Engineer: The target is a STAS domain-containing protein from Rhizobium.

Target sequence: MDTPKQYYESINLPDSLGIRSVSELYSKFTAEFHERDTIVVNIPESAEADLSFIQLIESSRRQAKADGKTFKLSTPARGSVLKVLERAGFIESFDHEDSKFWLHKGV

Starting binder: GKKTVELEFKAQAKSKGYFKEFIKTLRDLEDEDDDFDIEYENLTSDGDTYMLVVRLDEPESYADIISVLISLWPKMFGFVEFHFYKEEQ

Analyst: All structures and outcomes here are computer predictions, with no binding measurements behind them.

Engineer: The first step is Tyr18Met/Glu21Ile, in the binder's first helix. Tyr18 packs against target Leu51, Ala88 and Phe90 and hydrogen-bonds to Gln55, while Glu21 forms a salt bridge with target Arg87. What happens?

Analyst: Expect a far weaker binder, with no reliable placement on the target. Losing the ring, hydroxyl and charge together probably removes an anchor. The starting design stays.

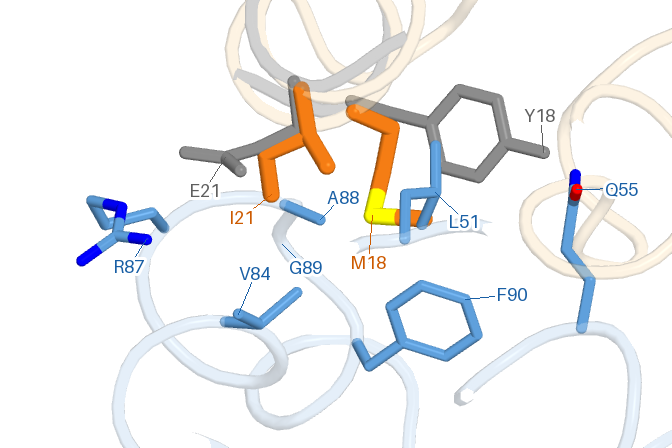
Tyr18Met/Glu21Ile overlaid on the earlier pose near target Leu51, Gln55, Arg87 and Phe90, with old side chains gray, new ones orange and target residues blue. Throughout, dashed lines are the polar contacts of just the one model drawn; only those that persist from model to model count as bonds in the text.

Engineer: What about Ile65Asp/Val68Leu, in the second helix? Ile65 touches target Ile19, and Val68 has no consistent partner.

Analyst: This is expected to be a far stronger binder, and becomes the best design so far. Asp65 hydrogen-bonds to target Ser23, while the longer Leu68 reaches target Val22 and Ser23. Either could account for the gain.

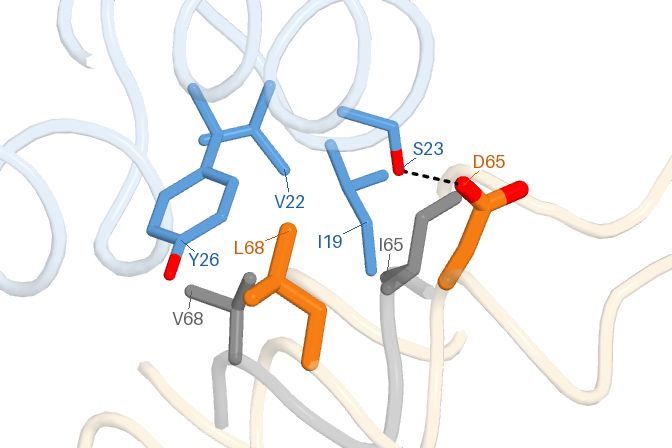
Ile65Asp/Val68Leu with target Ile19, Val22, Ser23 and Tyr26.

Engineer: And Leu69His? In that helix, Leu69 rests against target Ser52, its backbone hydrogen-bonding to Gln55.

Analyst: The prediction is a weaker binder, so leucine stays. Histidine touches target Ile19 and Ser52 and hydrogen-bonds to Gln55, but a rigid ring may fit less well.

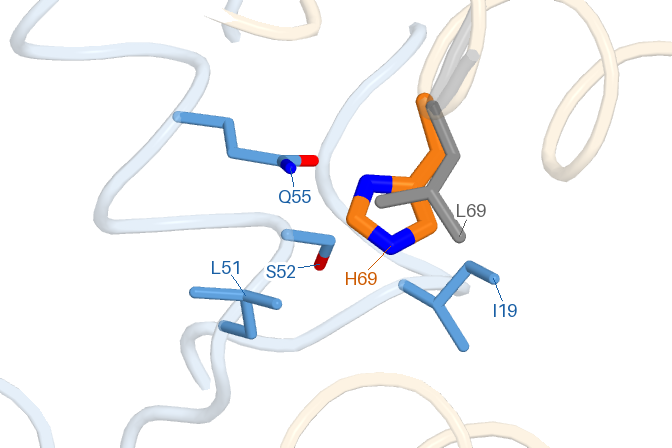
Leu69His with target Ile19, Leu51, Ser52 and Gln55.

Engineer: Thr25Met changes a first-helix residue that touches target Ile19 and Asp50 and hydrogen-bonds to Leu51's backbone. How does it fare?

Analyst: It is expected to be a weaker binder and is dropped. Methionine reaches target Ser52 but lacks the hydroxyl, and binder Asp28 and Leu29 lose backbone hydrogen bonds to target Arg20. A small polar residue may suit this spot better.

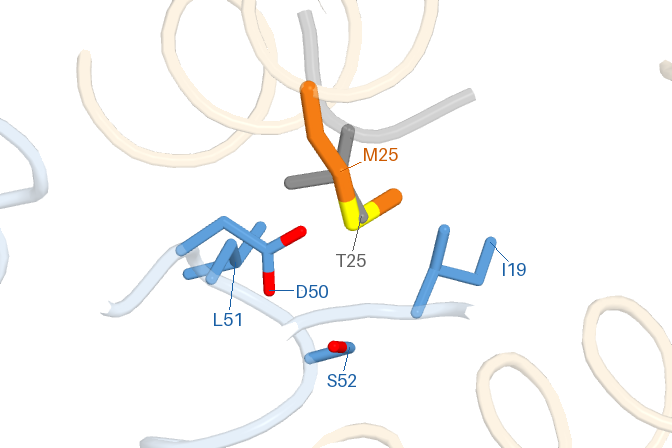
Thr25Met with target Ile19, Asp50, Leu51 and Ser52.

Engineer: What of Lys24Arg? Lys24, also in the first helix, sits near the like charge of target Arg87.

Analyst: A stronger binder is expected, making this the best design so far. The like charges remain close, so the gain may be indirect: binder Ser15 now hydrogen-bonds to target Glu92, and binder Leu72's backbone to target Gln55.

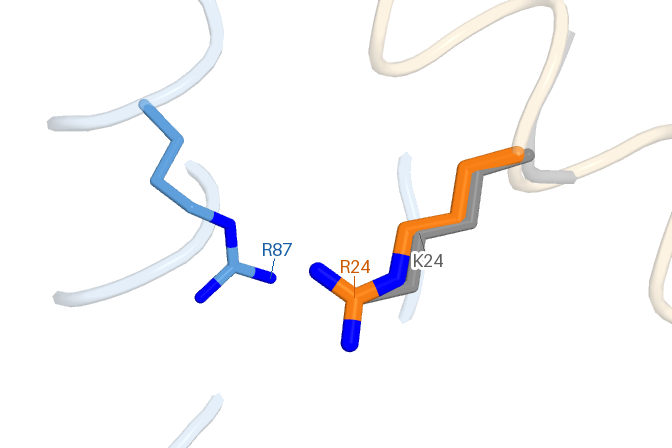
Lys24Arg with target Arg87.

Engineer: Next is Glu21Asp/Lys75Arg. Glu21 pairs with target Arg87 and touches Leu51 and Ala88; Lys75, in a binder loop, lies against target Arg62.

Analyst: Together they give what should be a stronger binder, now the best design so far. Both keep their charges and partners. Binder Lys14 gains a hydrogen bond to target Glu92's backbone, and binder Tyr18 and Arg24 pack against target Gln55 and Arg87, respectively. Binder Thr25 loses its hydrogen bond, but the overall fit may be closer.

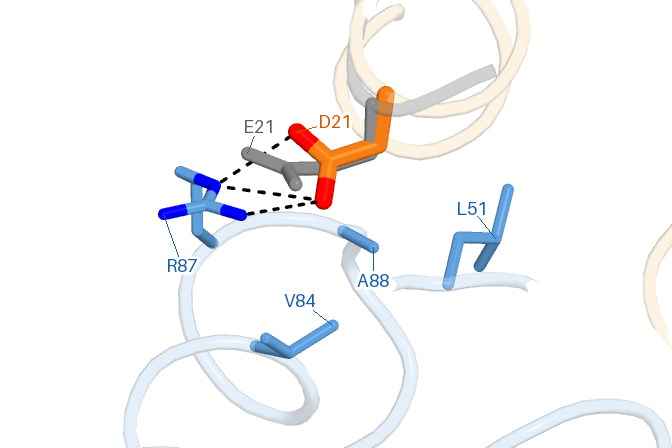
Glu21Asp with target Leu51, Val84, Arg87 and Ala88.

Engineer: And Tyr62Phe, where the binder's loop tyrosine only grazes target Arg20?

Analyst: That is expected to be a much weaker binder, so tyrosine stays. Phenylalanine packs against Arg20, yet binder Lys14 and Ser15 lose their hydrogen bonds to target Glu92. The contacts don't explain how removing a hydroxyl does this.

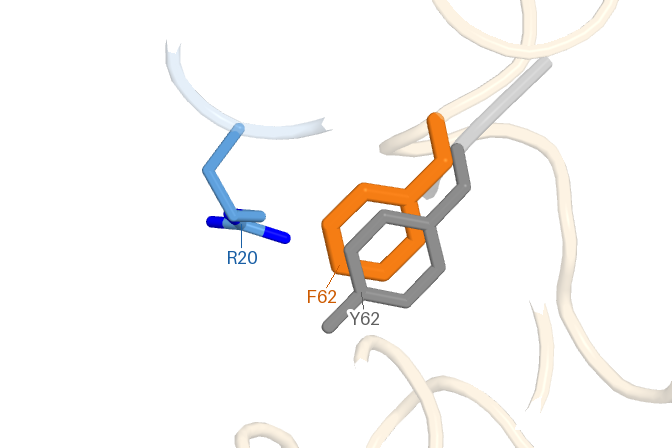
Tyr62Phe with target Arg20.

Engineer: What does Leu69Phe do? Leu69 now touches target Ile19 and Ser52, still with its backbone bond to Gln55.

Analyst: It makes for a far weaker predicted binder and isn't kept. The ring adds packing against target Leu51 and Gln55, but binder Tyr18's packing and Leu72's hydrogen bond with Gln55 disappear. Its bulk probably displaces its neighbors.

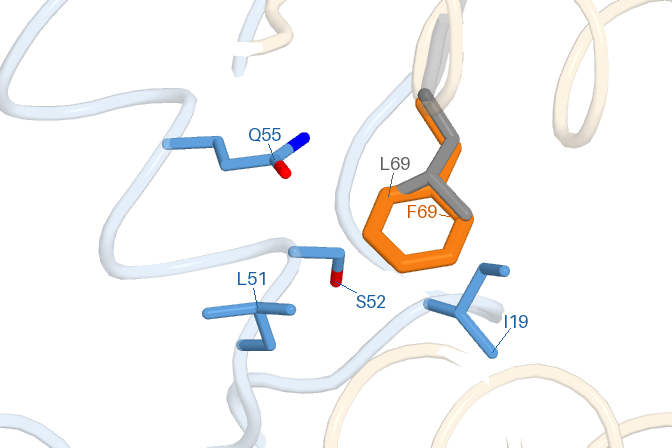
Leu69Phe with target Ile19, Leu51, Ser52 and Gln55.

Engineer: Trp73Ala/Met76Glu alters the loop after the second helix. Trp73 brushes target Gln55, and Met76 nestles against target Phe90 and Phe94.

Analyst: The pair is expected to yield a weaker binder, and neither is kept. Ala73 still brushes Gln55, while Glu76 finds no lasting partner, plausibly because a charge suits aromatic rings poorly.

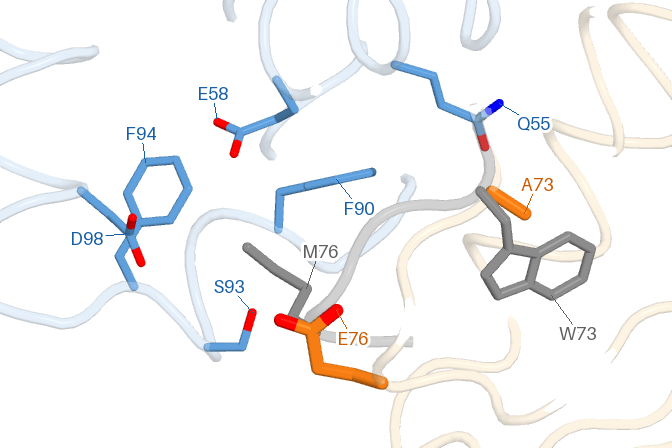
Trp73Ala/Met76Glu with target Gln55, Phe90 and Phe94.

Engineer: How about Met76Glu alone, replacing the side chain against those target phenylalanines?

Analyst: A far weaker binder is predicted, so methionine stays. Glutamate forms a salt bridge with target Arg62, which apparently cannot replace the hydrophobic packing. Binder Tyr18 also loses its backbone hydrogen bond to target Ala88.

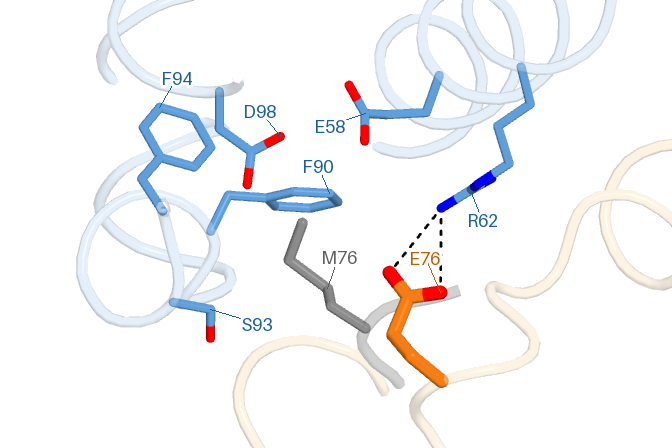
Met76Glu with target Arg62, Phe90 and Phe94.

Engineer: And Ser61Asp/Leu69Phe? Ser61 sits in a loop without a regular target partner; Leu69 touches target Ile19 and Ser52.

Analyst: This variant should be a weaker binder and is set aside. Asp61 finds no partner, and Phe69 again spreads onto target Leu51 and Gln55. The contacts don't show why the drop is milder than with Leu69Phe alone.

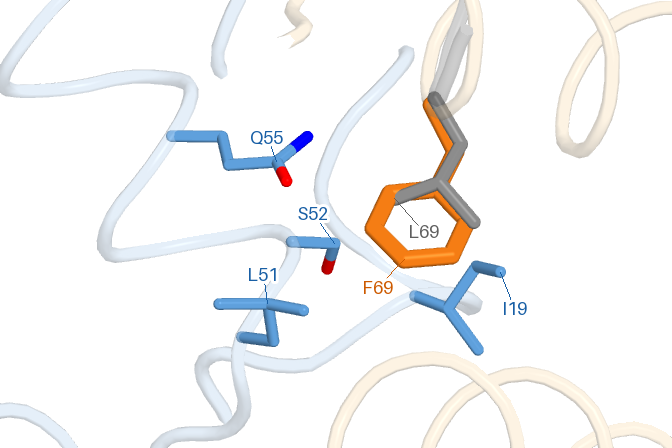
Leu69Phe with target Ile19, Leu51, Ser52 and Gln55.

Engineer: What about Thr25Val/Glu30Asp? Thr25 touches target Ile19, while Glu30, in a loop, skims target Arg20.

Analyst: Expect a weaker binder; both are dropped. Valine adds target Asp50 and Leu51, and Asp30 still skims Arg20, but binder Leu69 leaves target Ile19. A nonpolar residue beside Asp50 may be unfavorable, though Glu30Asp could contribute.

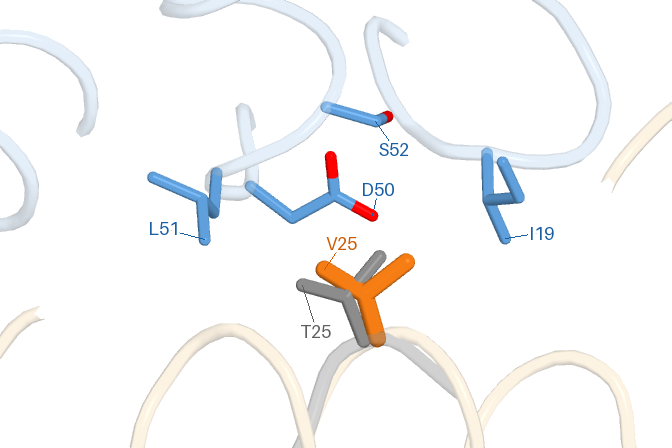
Thr25Val with target Ile19, Asp50, Leu51 and Ser52.

Engineer: And Trp73Ala by itself, given that Trp73 hardly meets target Gln55?

Analyst: It is expected to be a far weaker binder, so tryptophan stays. Alanine makes similarly slight contact, but the hydrogen bonds to target Glu92 vanish. Tryptophan may support the binder's own shape; why adding Met76Glu softens the loss is unclear.

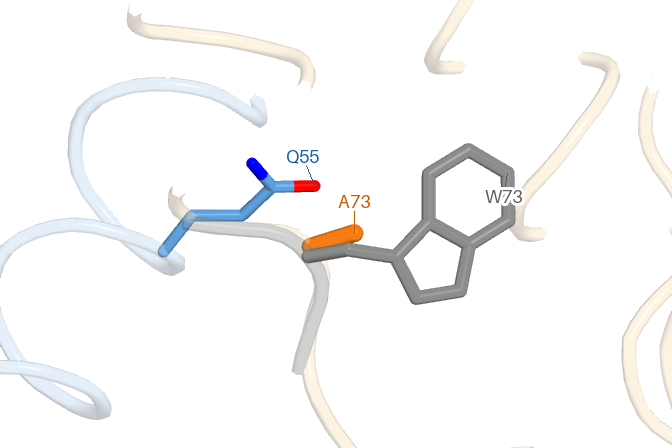
Trp73Ala with target Gln55.

Engineer: Ser61Asp/Met76Glu changes the partnerless serine and the methionine against target Phe90 and Phe94. What follows?

Analyst: A much weaker binder is expected, and neither is carried forward. Both new residues lack stable target contacts, so lost aromatic packing is again a likely cause.

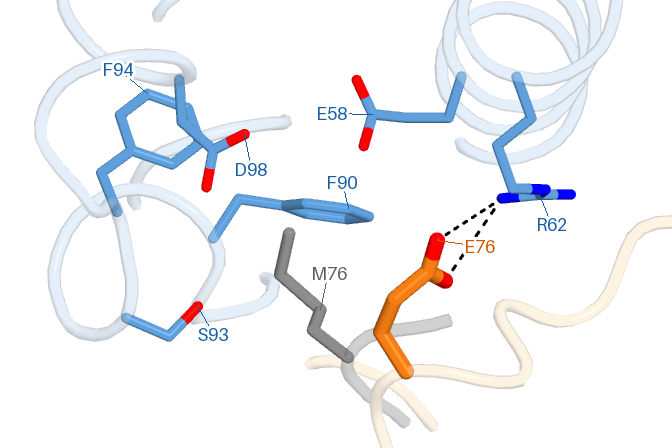
Met76Glu with target Arg62, Phe90 and Phe94.

Engineer: What of Tyr62Phe/Leu69Phe, replacing the tyrosine near target Arg20 and the leucine against target Ile19 and Ser52?

Analyst: The expected result is a far weaker binder, as with each alone, so both are discarded. Phe62 scarcely reaches Arg20, Phe69 may again crowd target Leu51 and Gln55, and binder Ser15 loses target Glu92.

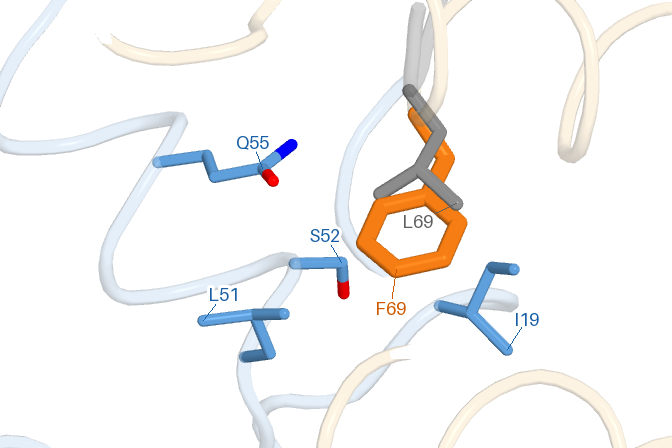
Leu69Phe with target Ile19, Leu51, Ser52 and Gln55.

Engineer: And Gly17Val/Arg24Gln, in the first helix? Gly17 grazes target Arg87 and Ala88, and Arg24 lies against Arg87.

Analyst: This is predicted to be a far weaker binder, with no dependable bound arrangement, and isn't kept. Branched valine might crowd the interface, or arginine's packing might be missed; their effects can't be separated.

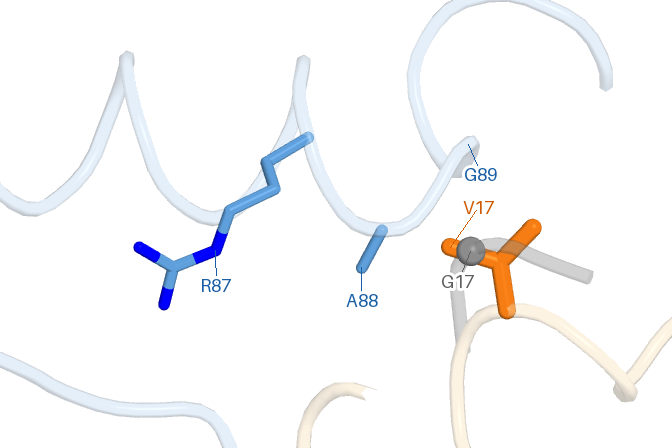
Gly17Val with target Arg87, Ala88 and Gly89.

Engineer: How about Leu69Phe/Met76Glu? Leu69 contacts target Ile19 and Ser52, and Met76 target Phe90 and Phe94.

Analyst: Expect a much weaker binder, leaving the best design so far unchanged. Phe69 again reaches target Leu51 and Gln55, while Glu76 only brushes target Arg62. Crowding and lost hydrophobic packing probably both contribute.

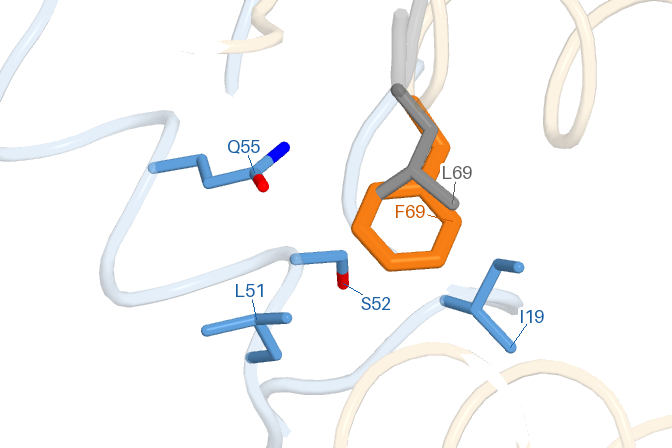
Leu69Phe with target Ile19, Leu51, Ser52 and Gln55.

Engineer: And Gly17Asn, at the glycine grazing target Arg87 and Ala88?

Analyst: It is expected to bind about equally well, so glycine stays. Asparagine packs against target Ala88, while binder Tyr18 and Leu69 lose some packing, perhaps an even trade.

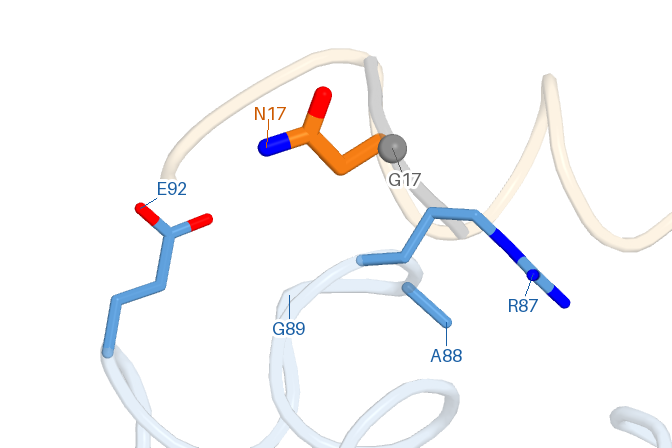
Gly17Asn with target Arg87, Ala88, Gly89 and Glu92.

Engineer: Which design is best overall?

Analyst: The one carrying Glu21Asp/Lys24Arg/Ile65Asp/Val68Leu/Lys75Arg. It has a confidently predicted interface and is expected to be a far stronger binder than the start.

Final sequence: GKKTVELEFKAQAKSKGYFKDFIRTLRDLEDEDDDFDIEYENLTSDGDTYMLVVRLDEPESYADDISLLISLWPRMFGFVEFHFYKEEQ

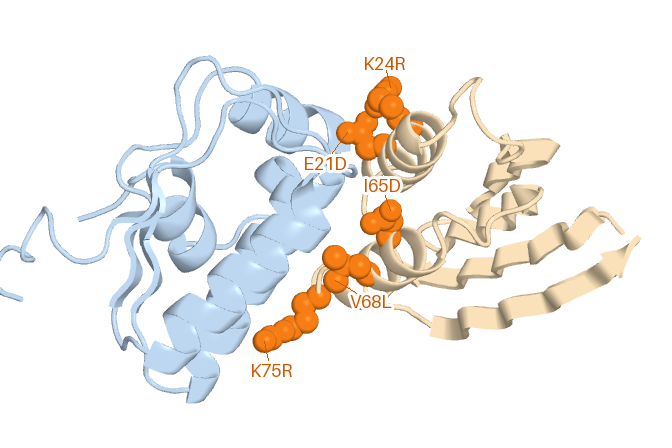
The final complex, with the target pale blue, the binder pale orange and side chains that differ from the start as orange spheres.

Engineer: What does this target want from a binder?

Analyst: The predictions favor hydrophobic packing bordered by polar contacts. On the binder's first helix, that means Tyr18 against target Leu51, Gln55 and Phe90, an acid at position 21 and arginine at 24 beside target Arg87, and small, polar Thr25 against target Ile19. Binder Lys14 and Ser15 hydrogen-bond to target Glu92, bonds that many weaker predicted variants lose.

On the second helix, they favor Leu69 against target Ile19 and Ser52, and Leu68 against target Val22, Ser23 and Tyr26, though Leu68 appears only together with Asp65. Beyond it, hydrophobic Met76 covers target Phe90 and Phe94.

They argue against rings at binder position 69, a negative charge at 76, and removing Tyr62's hydroxyl or Trp73's ring, however little those two touch the target.